The binder covers a mostly helical surface of a DUF4240 domain-containing protein, where acidic side chains lie among aromatic and aliphatic ones. All structures and binding effects described here are computed predictions, with no experimental measurement behind them.

Target sequence: MKNYYFFLSFFLILSAAGFSQNKTTNTDELVTSTDSIVDAPKINLDSIQFKASSEMLDEEKYWAIIEKSIKETTNQEDQEIFLVSEIEHLSPKEMIGFRLRTDKLLFDSYTSNLWCANYVISNGASEDGFDYFRCWLISRGKEAFYKTQETPDYLVNLVGNEPEVHDFEGFWYVGMNAFKNMTHKDAEAYIDYENFKTNDENYPILEFNWNVDEPKTMEVICPVLFKKFWKK

Starting binder, a nanobody: QVQLVESGGGLVQAGGSLRLSCAASGSISRYVALGWYRQAPGKQRELVAAIFKSGIINYADSVKGRFTLSRDNAKNTVYLQMNSLKPEDTAVYYCNVRYMRQYWGQGTQVTVSS

Structure prediction before any mutation:
Amino acid sequence: MKNYYFFLSFFLILSAAGFSQNKTTNTDELVTSTDSIVDAPKINLDSIQFKASSEMLDEEKYWAIIEKSIKETTNQEDQEIFLVSEIEHLSPKEMIGFRLRTDKLLFDSYTSNLWCANYVISNGASEDGFDYFRCWLISRGKEAFYKTQETPDYLVNLVGNEPEVHDFEGFWYVGMNAFKNMTHKDAEAYIDYENFKTNDENYPILEFNWNVDEPKTMEVICPVLFKKFWKK
Amino acid sequence: QVQLVESGGGLVQAGGSLRLSCAASGSISRYVALGWYRQAPGKQRELVAAIFKSGIINYADSVKGRFTLSRDNAKNTVYLQMNSLKPEDTAVYYCNVRYMRQYWGQGTQVTVSS
């Protein structure tokens, strides 16, 4: 089959013209060879002189970005793309701040009650899955995030009728992706972890107030979710 | 949970070399930063070296030119080659990886005698 791809690619490339093997000059290579103009929209990397930051993005500004992404999109893939584009309008320090605000909210939502709720709606959970679920919850906006913390049954308004995993790992990356796009540097090198208090040394060791072998302990935490999703 | 197991510490004379290894129980390609911290008696824990997902490496000024950080994604292992060791390098060395949360190894003792 080695020549069918080349034949079809040659036919399609011939309709696009001039792509023989590597002499197509690789569209990527042509872009790179003429890229002095392509660099115009990027921040001048030589002038960026900031060190590390521990300053979170203003919380109201953070939620305004999230809420806009919910209004302007209909699925997680489009929301992720939209968020990166919106965050790219921030300063590089504010892009770091977006990541740090996300980390703070992930820290704040690391609770026994929320773990129970996620366990019930997903019919099980892992440590990584709980991290991804909390990313998803943040992506649902300020009201969803805080009301679910206060009353785990609020999730009934956000999920479907069947047990299902809700995760949004890509959400965690959006600030870092924007930073990389605009600066060509790793955001991680610009985080002042010494002064930012969401590292593992500050994460609580959870004492669970629920037990799958005692289902009533789960029902007390989230009775509506339990009745709807727990089939055991 | 990821588990991190350090090895390669020990006693060495000044001017000598050691190679520390940190084996992770799972893929290291997902972490945004991997590296080593150290803590000498009575001092704060300090960064020694970190490698970012892009391959960019940061070193503490005190170890630049003497220590080399590397990784092997296929073996899920991070290495710290320590050359020209000084008594001031004596510490417990901790492997550290960062994702949404960070994870620490139990530490390995490095002792540099004069």
């Amino acid at each position: 089959m080695k020549n069918y791809y080349f034949f079809l690619s040659f036919f399609l490339i011939l309709s696009a013209a001039g792509f023989s093997q590597n002499k197509t000059t690789n569209t990527d290579e042509l872009v790179t060879s003429t890229d002095s103009i392509v660099d115009a929209p990027k921040i001048n990397l030589d002038s960026i002189q900031f060190k590390a930051s521990s300053e979170m993005l203003d919380e109201e500004k953070y939620w305004a970005i999230i809420e806009k992404s919910i209004k302007e999109t209909t699925n997680q893939e489009d929301q992720e793309i939209f968020l990166v584009s919106e965050i790219e309008h921030l300063s590089p320090k504010e892009m770091i701040g977006f990541r740090l605000r996300t980390d703070k909210l992930l820290f704040d939502s690391y609770t026994s009650n929320l773990w129970c709720a996620n366990y019930v709606i997903s019919n099980g959970a892992s440590e990584d899955g709980f991290d991804y679920f909390r990313c998803w919850l943040i992506s649902r906006g300020k009201e969803a995030f805080y009301k679910t913390q206060e009353t785990p049954d609020y999730l009934v308004n956000l999920v479907g009728n069947e047990p299902e995993v809700h995760d949004f790992e890509g959400f965690w990356y959006v600030g870092m992706n924007a930073f990389k796009n605009m600066t060509h540097k790793d955001a991680e090198a610009y985080i002042d972890y010494e002064n930012f208090k969401t590292n593992d040394e500050n994460y609580p060791i959870l004492e669970f107030n629920w037990n799958v072998d005692e289902p009533k302990t789960m029902e007390v935490i989230c009775p509506v979710l339990f009745k709807k999703f727990w089939k055991k | 949970q990821v588990q991190l197991v350090e090895s390669g510490g020990g006693l060495v004379q000044a001017g000598g070399s050691l190679r520390l290894s940190c084996a992770a129980s799972g893929s290291i390609s997902r972490y945004v930063a991997l590296g080593w911290y150290r803590q000498a008696p009575g001092k704060q824990r300090e960064l020694v070296a970190a490698i970012f997902k892009s391959g960019i490496i940061n070193y503490a000024d005190s170890v630049k030119g003497r220590f080399t950080l590397s990784r092997d994604n296929a073996k899920n292992t991070v290495y710290l080659q320590m050359n020209s060791l000084k008594p001031e390098d004596t510490a417990v060395y901790y492997c550290n990886v960062r994702y949404m949360r960070q994870y620490w190894g139990q530490g390995t003792q490095v002792t540099v005698s004069s």

Numbering is sequential along each chain and follows no antibody scheme. At the outset, binder Tyr99 and Met100 in CDR3 lie against target Trp172, as does Val32 in CDR1. Binder Arg30 and Arg101 pair with target carboxylates, while CDR2 covers target Asp186, Glu188 and Ala189. Each step mutates the current lead, the best design so far.

## Step 1: Position 32

Were the binder to take on p.Val32Tyr, the predicted result would be a loss of binding. Valine rests against target Trp172 and Glu188, whereas tyrosine meets Tyr173 and Met176 in a shifted pose. Binder Ala33 and Phe52 lose some packing, and binder Arg98 leaves target Tyr193 for Trp172, close to the positively charged Arg99. The larger ring appears to push the binder out of register. Valine stays.

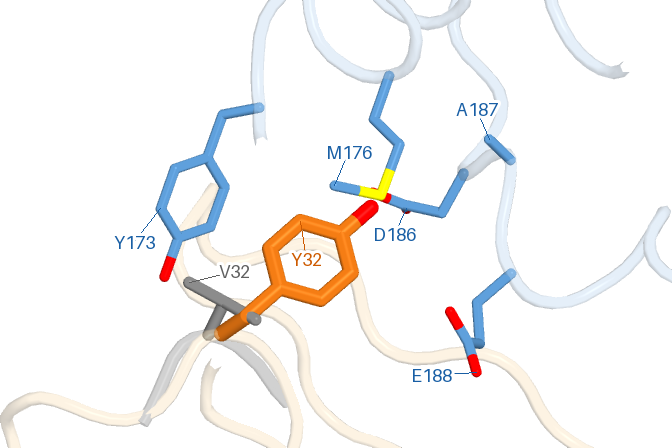
Binder p.Val32Tyr in the new pose, with the old side chain gray, the new one orange, and target residues including Tyr173, Met176 and Glu188 blue. Only one of the repeated predictions is pictured each time, with dashes for its possible hydrogen bonds; the description keeps to bonds found in a majority of the models.

## Step 2: Positions 30, 52 and 103

Versus the current lead, p.Arg30Ser + p.Phe52Asn + p.Tyr103Trp is predicted to bind about equally well. Ser30 gives up a salt bridge to target Asp128 and a hydrogen bond to Tyr132. Asn52 only grazes target residues that phenylalanine covered, and Trp103 finds no lasting partner. The pose shifts, adding a hydrogen bond from binder Trp104 to target Asn202 and packing between binder Arg101 and target Tyr110, which may offset the losses. The lead is unchanged.

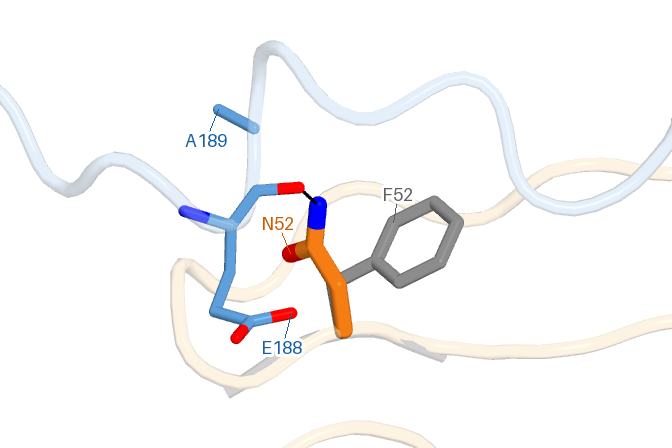
Binder p.Phe52Asn in the new pose, beside target Glu188 and Ala189.

## Step 3: Positions 58, 99 and 100

In the p.Asn58Thr + p.Tyr99Phe + p.Met100Ile variant, modelled recognition of the target roughly equals that of the current lead. Without a hydroxyl, Phe99 loses the hydrogen bonds to target Glu169 and Tyr173, but its ring lies against Tyr132, Glu169 and Trp172. Ile100 keeps methionine's contacts with target Asp131, Tyr132 and Trp172, while Thr58 makes no persistent contact. Nonpolar packing may suffice here. None of these mutations is kept.

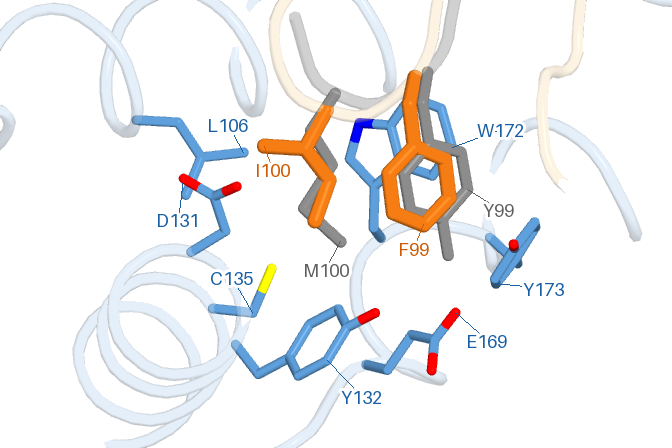
Binder p.Tyr99Phe + p.Met100Ile among target Tyr132, Glu169, Trp172 and Tyr173.

## Step 4: Positions 56, 98 and 101

For the complex, p.Ile56Ser + p.Arg98Pro + p.Arg101Trp is computed to be a strongly affinity-reducing change. In the lead, binder Arg98 lies against target Tyr193, and binder Arg101 forms salt bridges with target Glu127 and Asp131. The variant cannot be placed reliably, so its contacts are unknown. Lost positive charge or proline's constraint on the loop could be responsible. The variant is dropped.

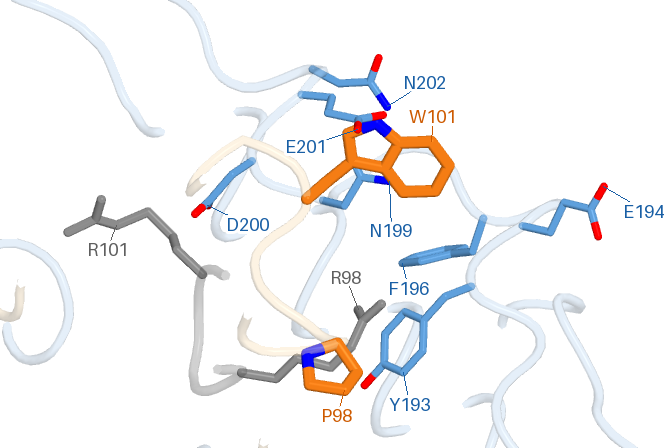
Binder p.Arg98Pro + p.Arg101Trp laid onto the lead's pose, near target Tyr193, Asn199 and Asp200.

## Step 5: Positions 53, 102 and 103

Were the binder to acquire p.Lys53Trp + p.Gln102Arg + p.Tyr103Leu, essentially no change in binding would be expected. Arg102 adds a salt bridge to target Asp200, which glutamine simply leans on. Trp53 reaches target Phe7, and Leu103 has no stable partner. Meanwhile, binder Tyr99 loses its hydrogen bond to target Tyr173. The added contacts bring no net predicted benefit, and the lead stands.

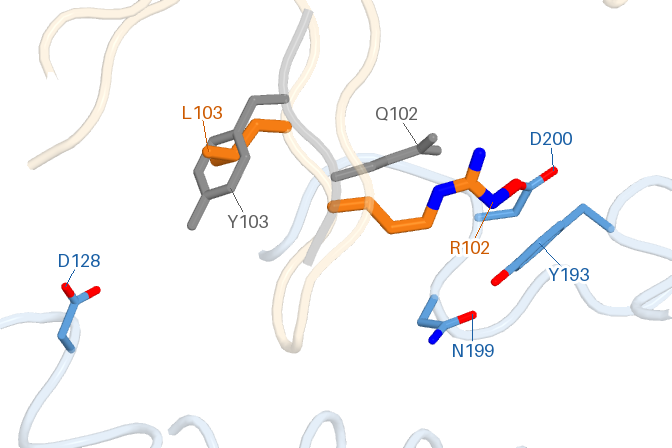
Binder p.Gln102Arg + p.Tyr103Leu with target Asp128, Tyr193 and Asp200.

## Step 6: Positions 98, 100 and 101

Versus the current lead, p.Arg98Ile + p.Met100Asp + p.Arg101Gly is predicted to bind far worse. No dependable pose emerges. Two arginines disappear, and a carboxylate replaces the methionine lodged among target Leu106, Tyr132 and Trp172, beside Asp131 and Glu169. A charge mismatch with this acidic surface is plausible, though no single mutation can be blamed. All are discarded.

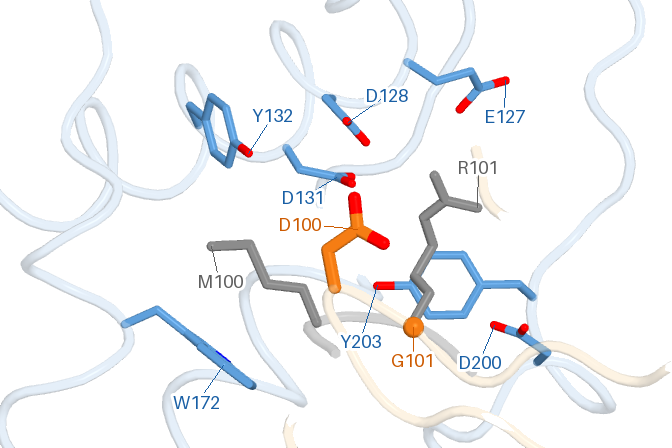
Binder p.Met100Asp + p.Arg101Gly laid onto the lead's pose, near target Glu127, Asp131 and Trp172.

## Step 7: Positions 32, 98 and 103

In the p.Val32Phe + p.Arg98Met + p.Tyr103Lys variant, predicted recognition is much poorer than in the current lead. Its placement on the target is uncertain. Phenylalanine may crowd valine's site beside target Trp172 and Glu188, while methionine removes the charge at binder position 98. The replaced Tyr103 only brushes target Asp128. The lead is retained.

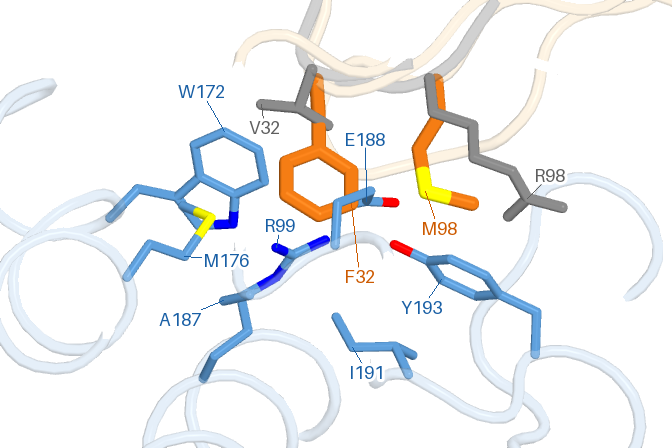
Binder p.Val32Phe + p.Arg98Met laid onto the lead's pose, near target Trp172, Glu188 and Tyr193.

## Step 8: Position 101

In the modelled complex, p.Arg101Ile is an affinity-reducing change. Isoleucine preserves packing against target Tyr203 but cannot form the salt bridges to Glu127 and Asp131. Those ion pairs seem to outweigh any repulsion between the binder's arginine and nearby target Arg134. Binder Tyr99 also loses packing against target Tyr173, and a new backbone hydrogen bond between binder Glu46 and target Glu194 does not compensate. Arginine stays.

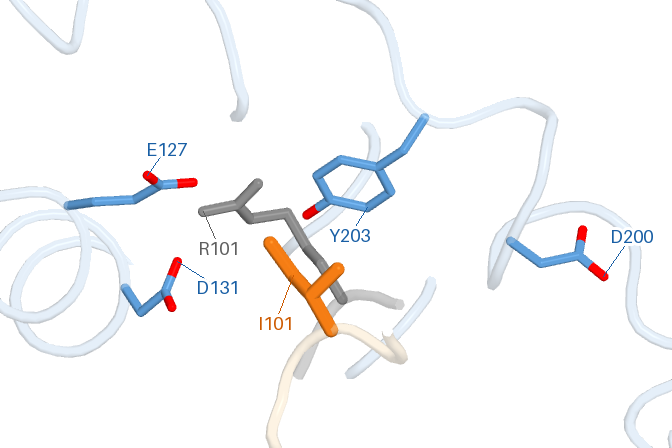
Binder p.Arg101Ile with target Glu127, Asp131 and Tyr203.

## Step 9: Positions 99, 100 and 103

Were the binder to take on p.Tyr99Phe + p.Met100Asp + p.Tyr103His, the predicted result would be a large loss of binding. The variant has no trustworthy pose and is set aside. Phe99 is tolerated in step 3, as are other replacements of Tyr103 in steps 2 and 5. Suspicion therefore falls on Asp100, which would bury a negative charge near target Asp131 and Glu169, although it is not tested alone.

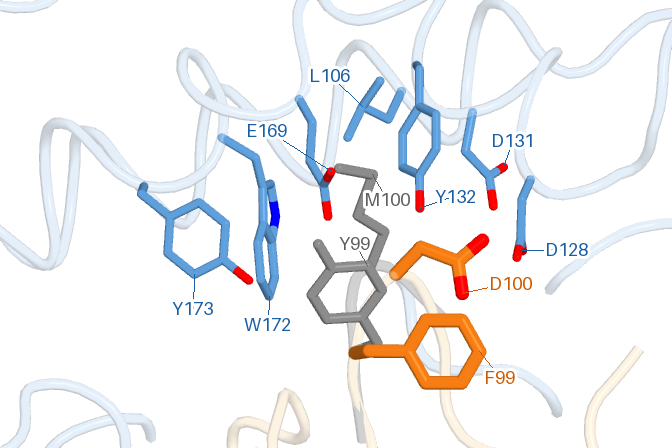
Binder p.Tyr99Phe + p.Met100Asp laid onto the lead's pose, near target Asp131, Glu169 and Trp172.

## Step 10: Positions 30, 54 and 98

Against the current lead, p.Arg30Asn + p.Ser54Ala + p.Arg98Gly is computed to bind much worse. The mutations remove side chains that engage target Asp128, Asp186 and Tyr193, respectively, and the new arrangement is unresolved. Since step 2 tolerates losing binder Arg30, the missing Ser54 hydroxyl or the flexible, uncharged Gly98 seems the likelier cause. Nothing is carried forward.

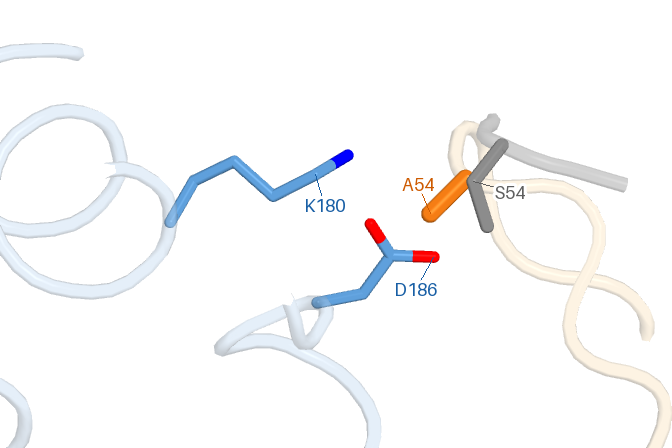
Binder p.Ser54Ala laid onto the lead's pose, near target Lys180 and Asp186.

## Step 11: Position 56

In the p.Ile56Val variant, predicted recognition is improved over the current lead. Isoleucine has no consistent contact with the target, and the smaller valine merely skims target Asp186. These contacts do not explain the gain. The variant becomes the current lead.

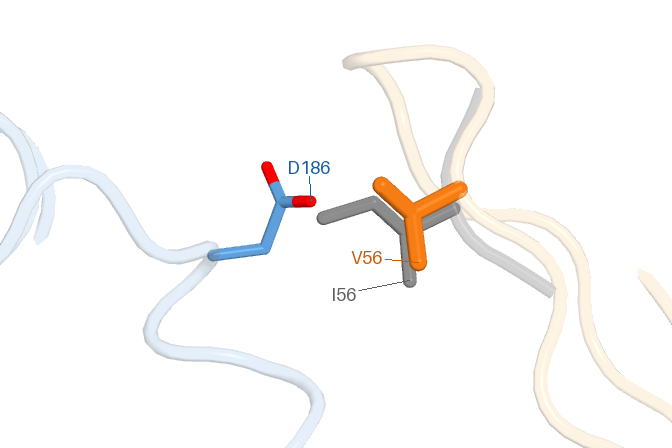
Binder p.Ile56Val beside target Asp186.

## Step 12: Position 98

For the complex, p.Arg98Tyr is predicted to reduce affinity. In the current lead, Arg98 forms a salt bridge with target Glu188 and lies against Tyr193. Tyrosine keeps the latter contact, reaches target Trp172 and hydrogen-bonds to Asp103 and Asn199, but forfeits the ion pair. Binder Ser54 also loses its hydrogen bond to target Asp186. The new neutral contacts apparently cannot repay these losses, and arginine is retained.

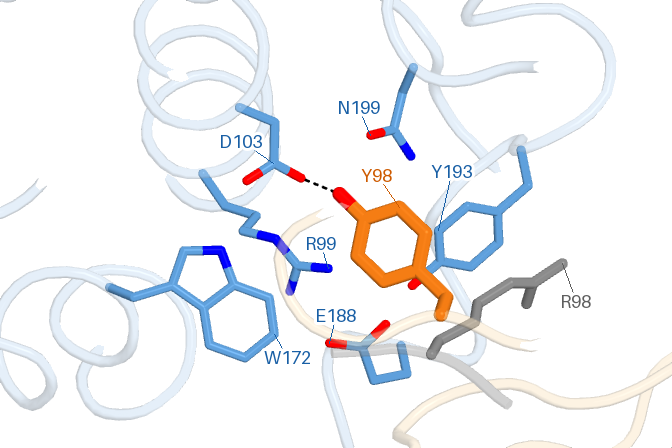
Binder p.Arg98Tyr among target Asp103, Glu188, Tyr193 and Asn199.

## Step 13: Position 32

Were the binder to adopt p.Val32Lys, a severe loss of binding would be expected. No credible pose remains. Although target Glu188 is close by, valine also touches Trp172, and a long, charged side chain probably fits this space poorly. Together with the tyrosine and phenylalanine variants, this suggests a size limit. The lead keeps valine.

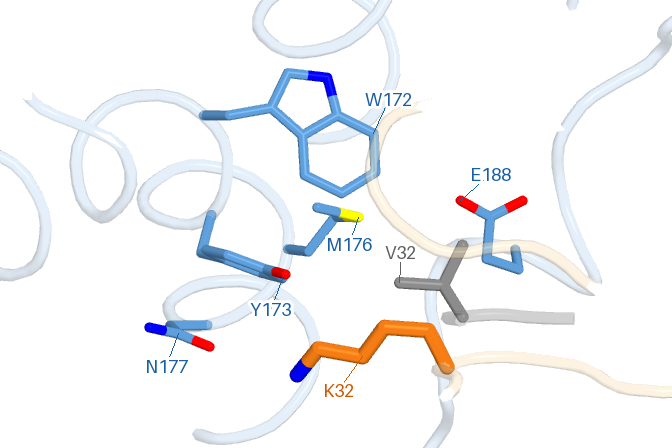
Binder p.Val32Lys with target Trp172, Met176 and Glu188.

## Step 14: Positions 53, 99 and 100

Versus the current lead, p.Lys53Pro + p.Tyr99His + p.Met100Ile is predicted to bind better. The lead's Tyr99 hydrogen-bonds to target Glu169, whereas His99 bonds to both Glu169 and Tyr173 while nestling against Tyr132 and Trp172. Ile100 retains methionine's packing except with target Cys135 and Glu169. Pro53 hardly contacts the target but may shape CDR2, where Ser54 gains a backbone hydrogen bond to target Asp186. Binder Arg30 also regains its hydrogen bond to target Tyr132. The mutations' effects cannot be separated, and all three are kept.

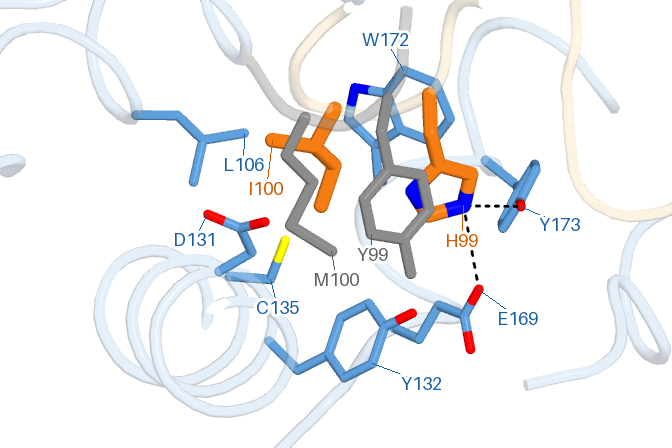
Binder p.Tyr99His + p.Met100Ile among target Leu106, Tyr132, Glu169, Trp172 and Tyr173.

## What the target favors

The best design overall carries p.Lys53Pro + p.Ile56Val + p.Tyr99His + p.Met100Ile. It is predicted to bind far better than the starting nanobody, with a confidently modelled interface.

Final sequence: QVQLVESGGGLVQAGGSLRLSCAASGSISRYVALGWYRQAPGKQRELVAAIFPSGVINYADSVKGRFTLSRDNAKNTVYLQMNSLKPEDTAVYYCNVRHIRQYWGQGTQVTVSS

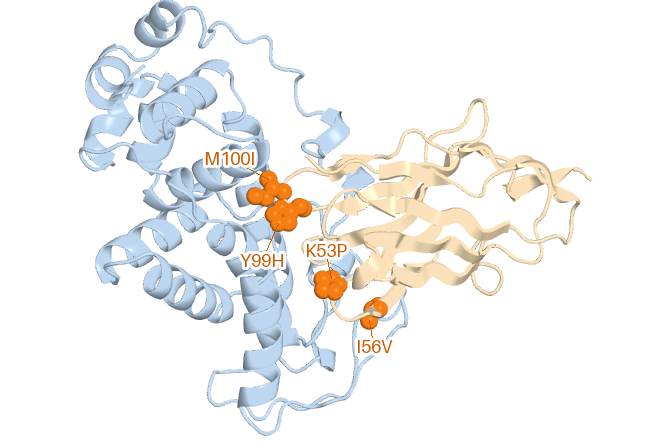
The whole final complex, with the target pale blue, the binder pale orange and the side chains that differ from the start as orange spheres.

The predictions favor uncharged packing around target Trp172, flanked by binder arginines that meet carboxylates. In the center, the binder does best with compact valine at 32, an aromatic ring at 99 and nonpolar isoleucine or methionine at 100. Hydrogen-bonding His99 is favored in combination with Pro53 and Ile100, and Val56 helps for reasons that remain unclear.

On the flanks, binder Arg98 pairs with target Glu188, and binder Arg101 with target Glu127 and Asp131. Replacing either alone weakens predicted binding. Binder Ser54 offers a hydroxyl to target Asp186, while the contacts of binder Arg30 and Phe52 appear more negotiable. The predictions argue against larger side chains at binder position 32, a carboxylate at 100, and trading the CDR3 salt bridges for neutral contacts.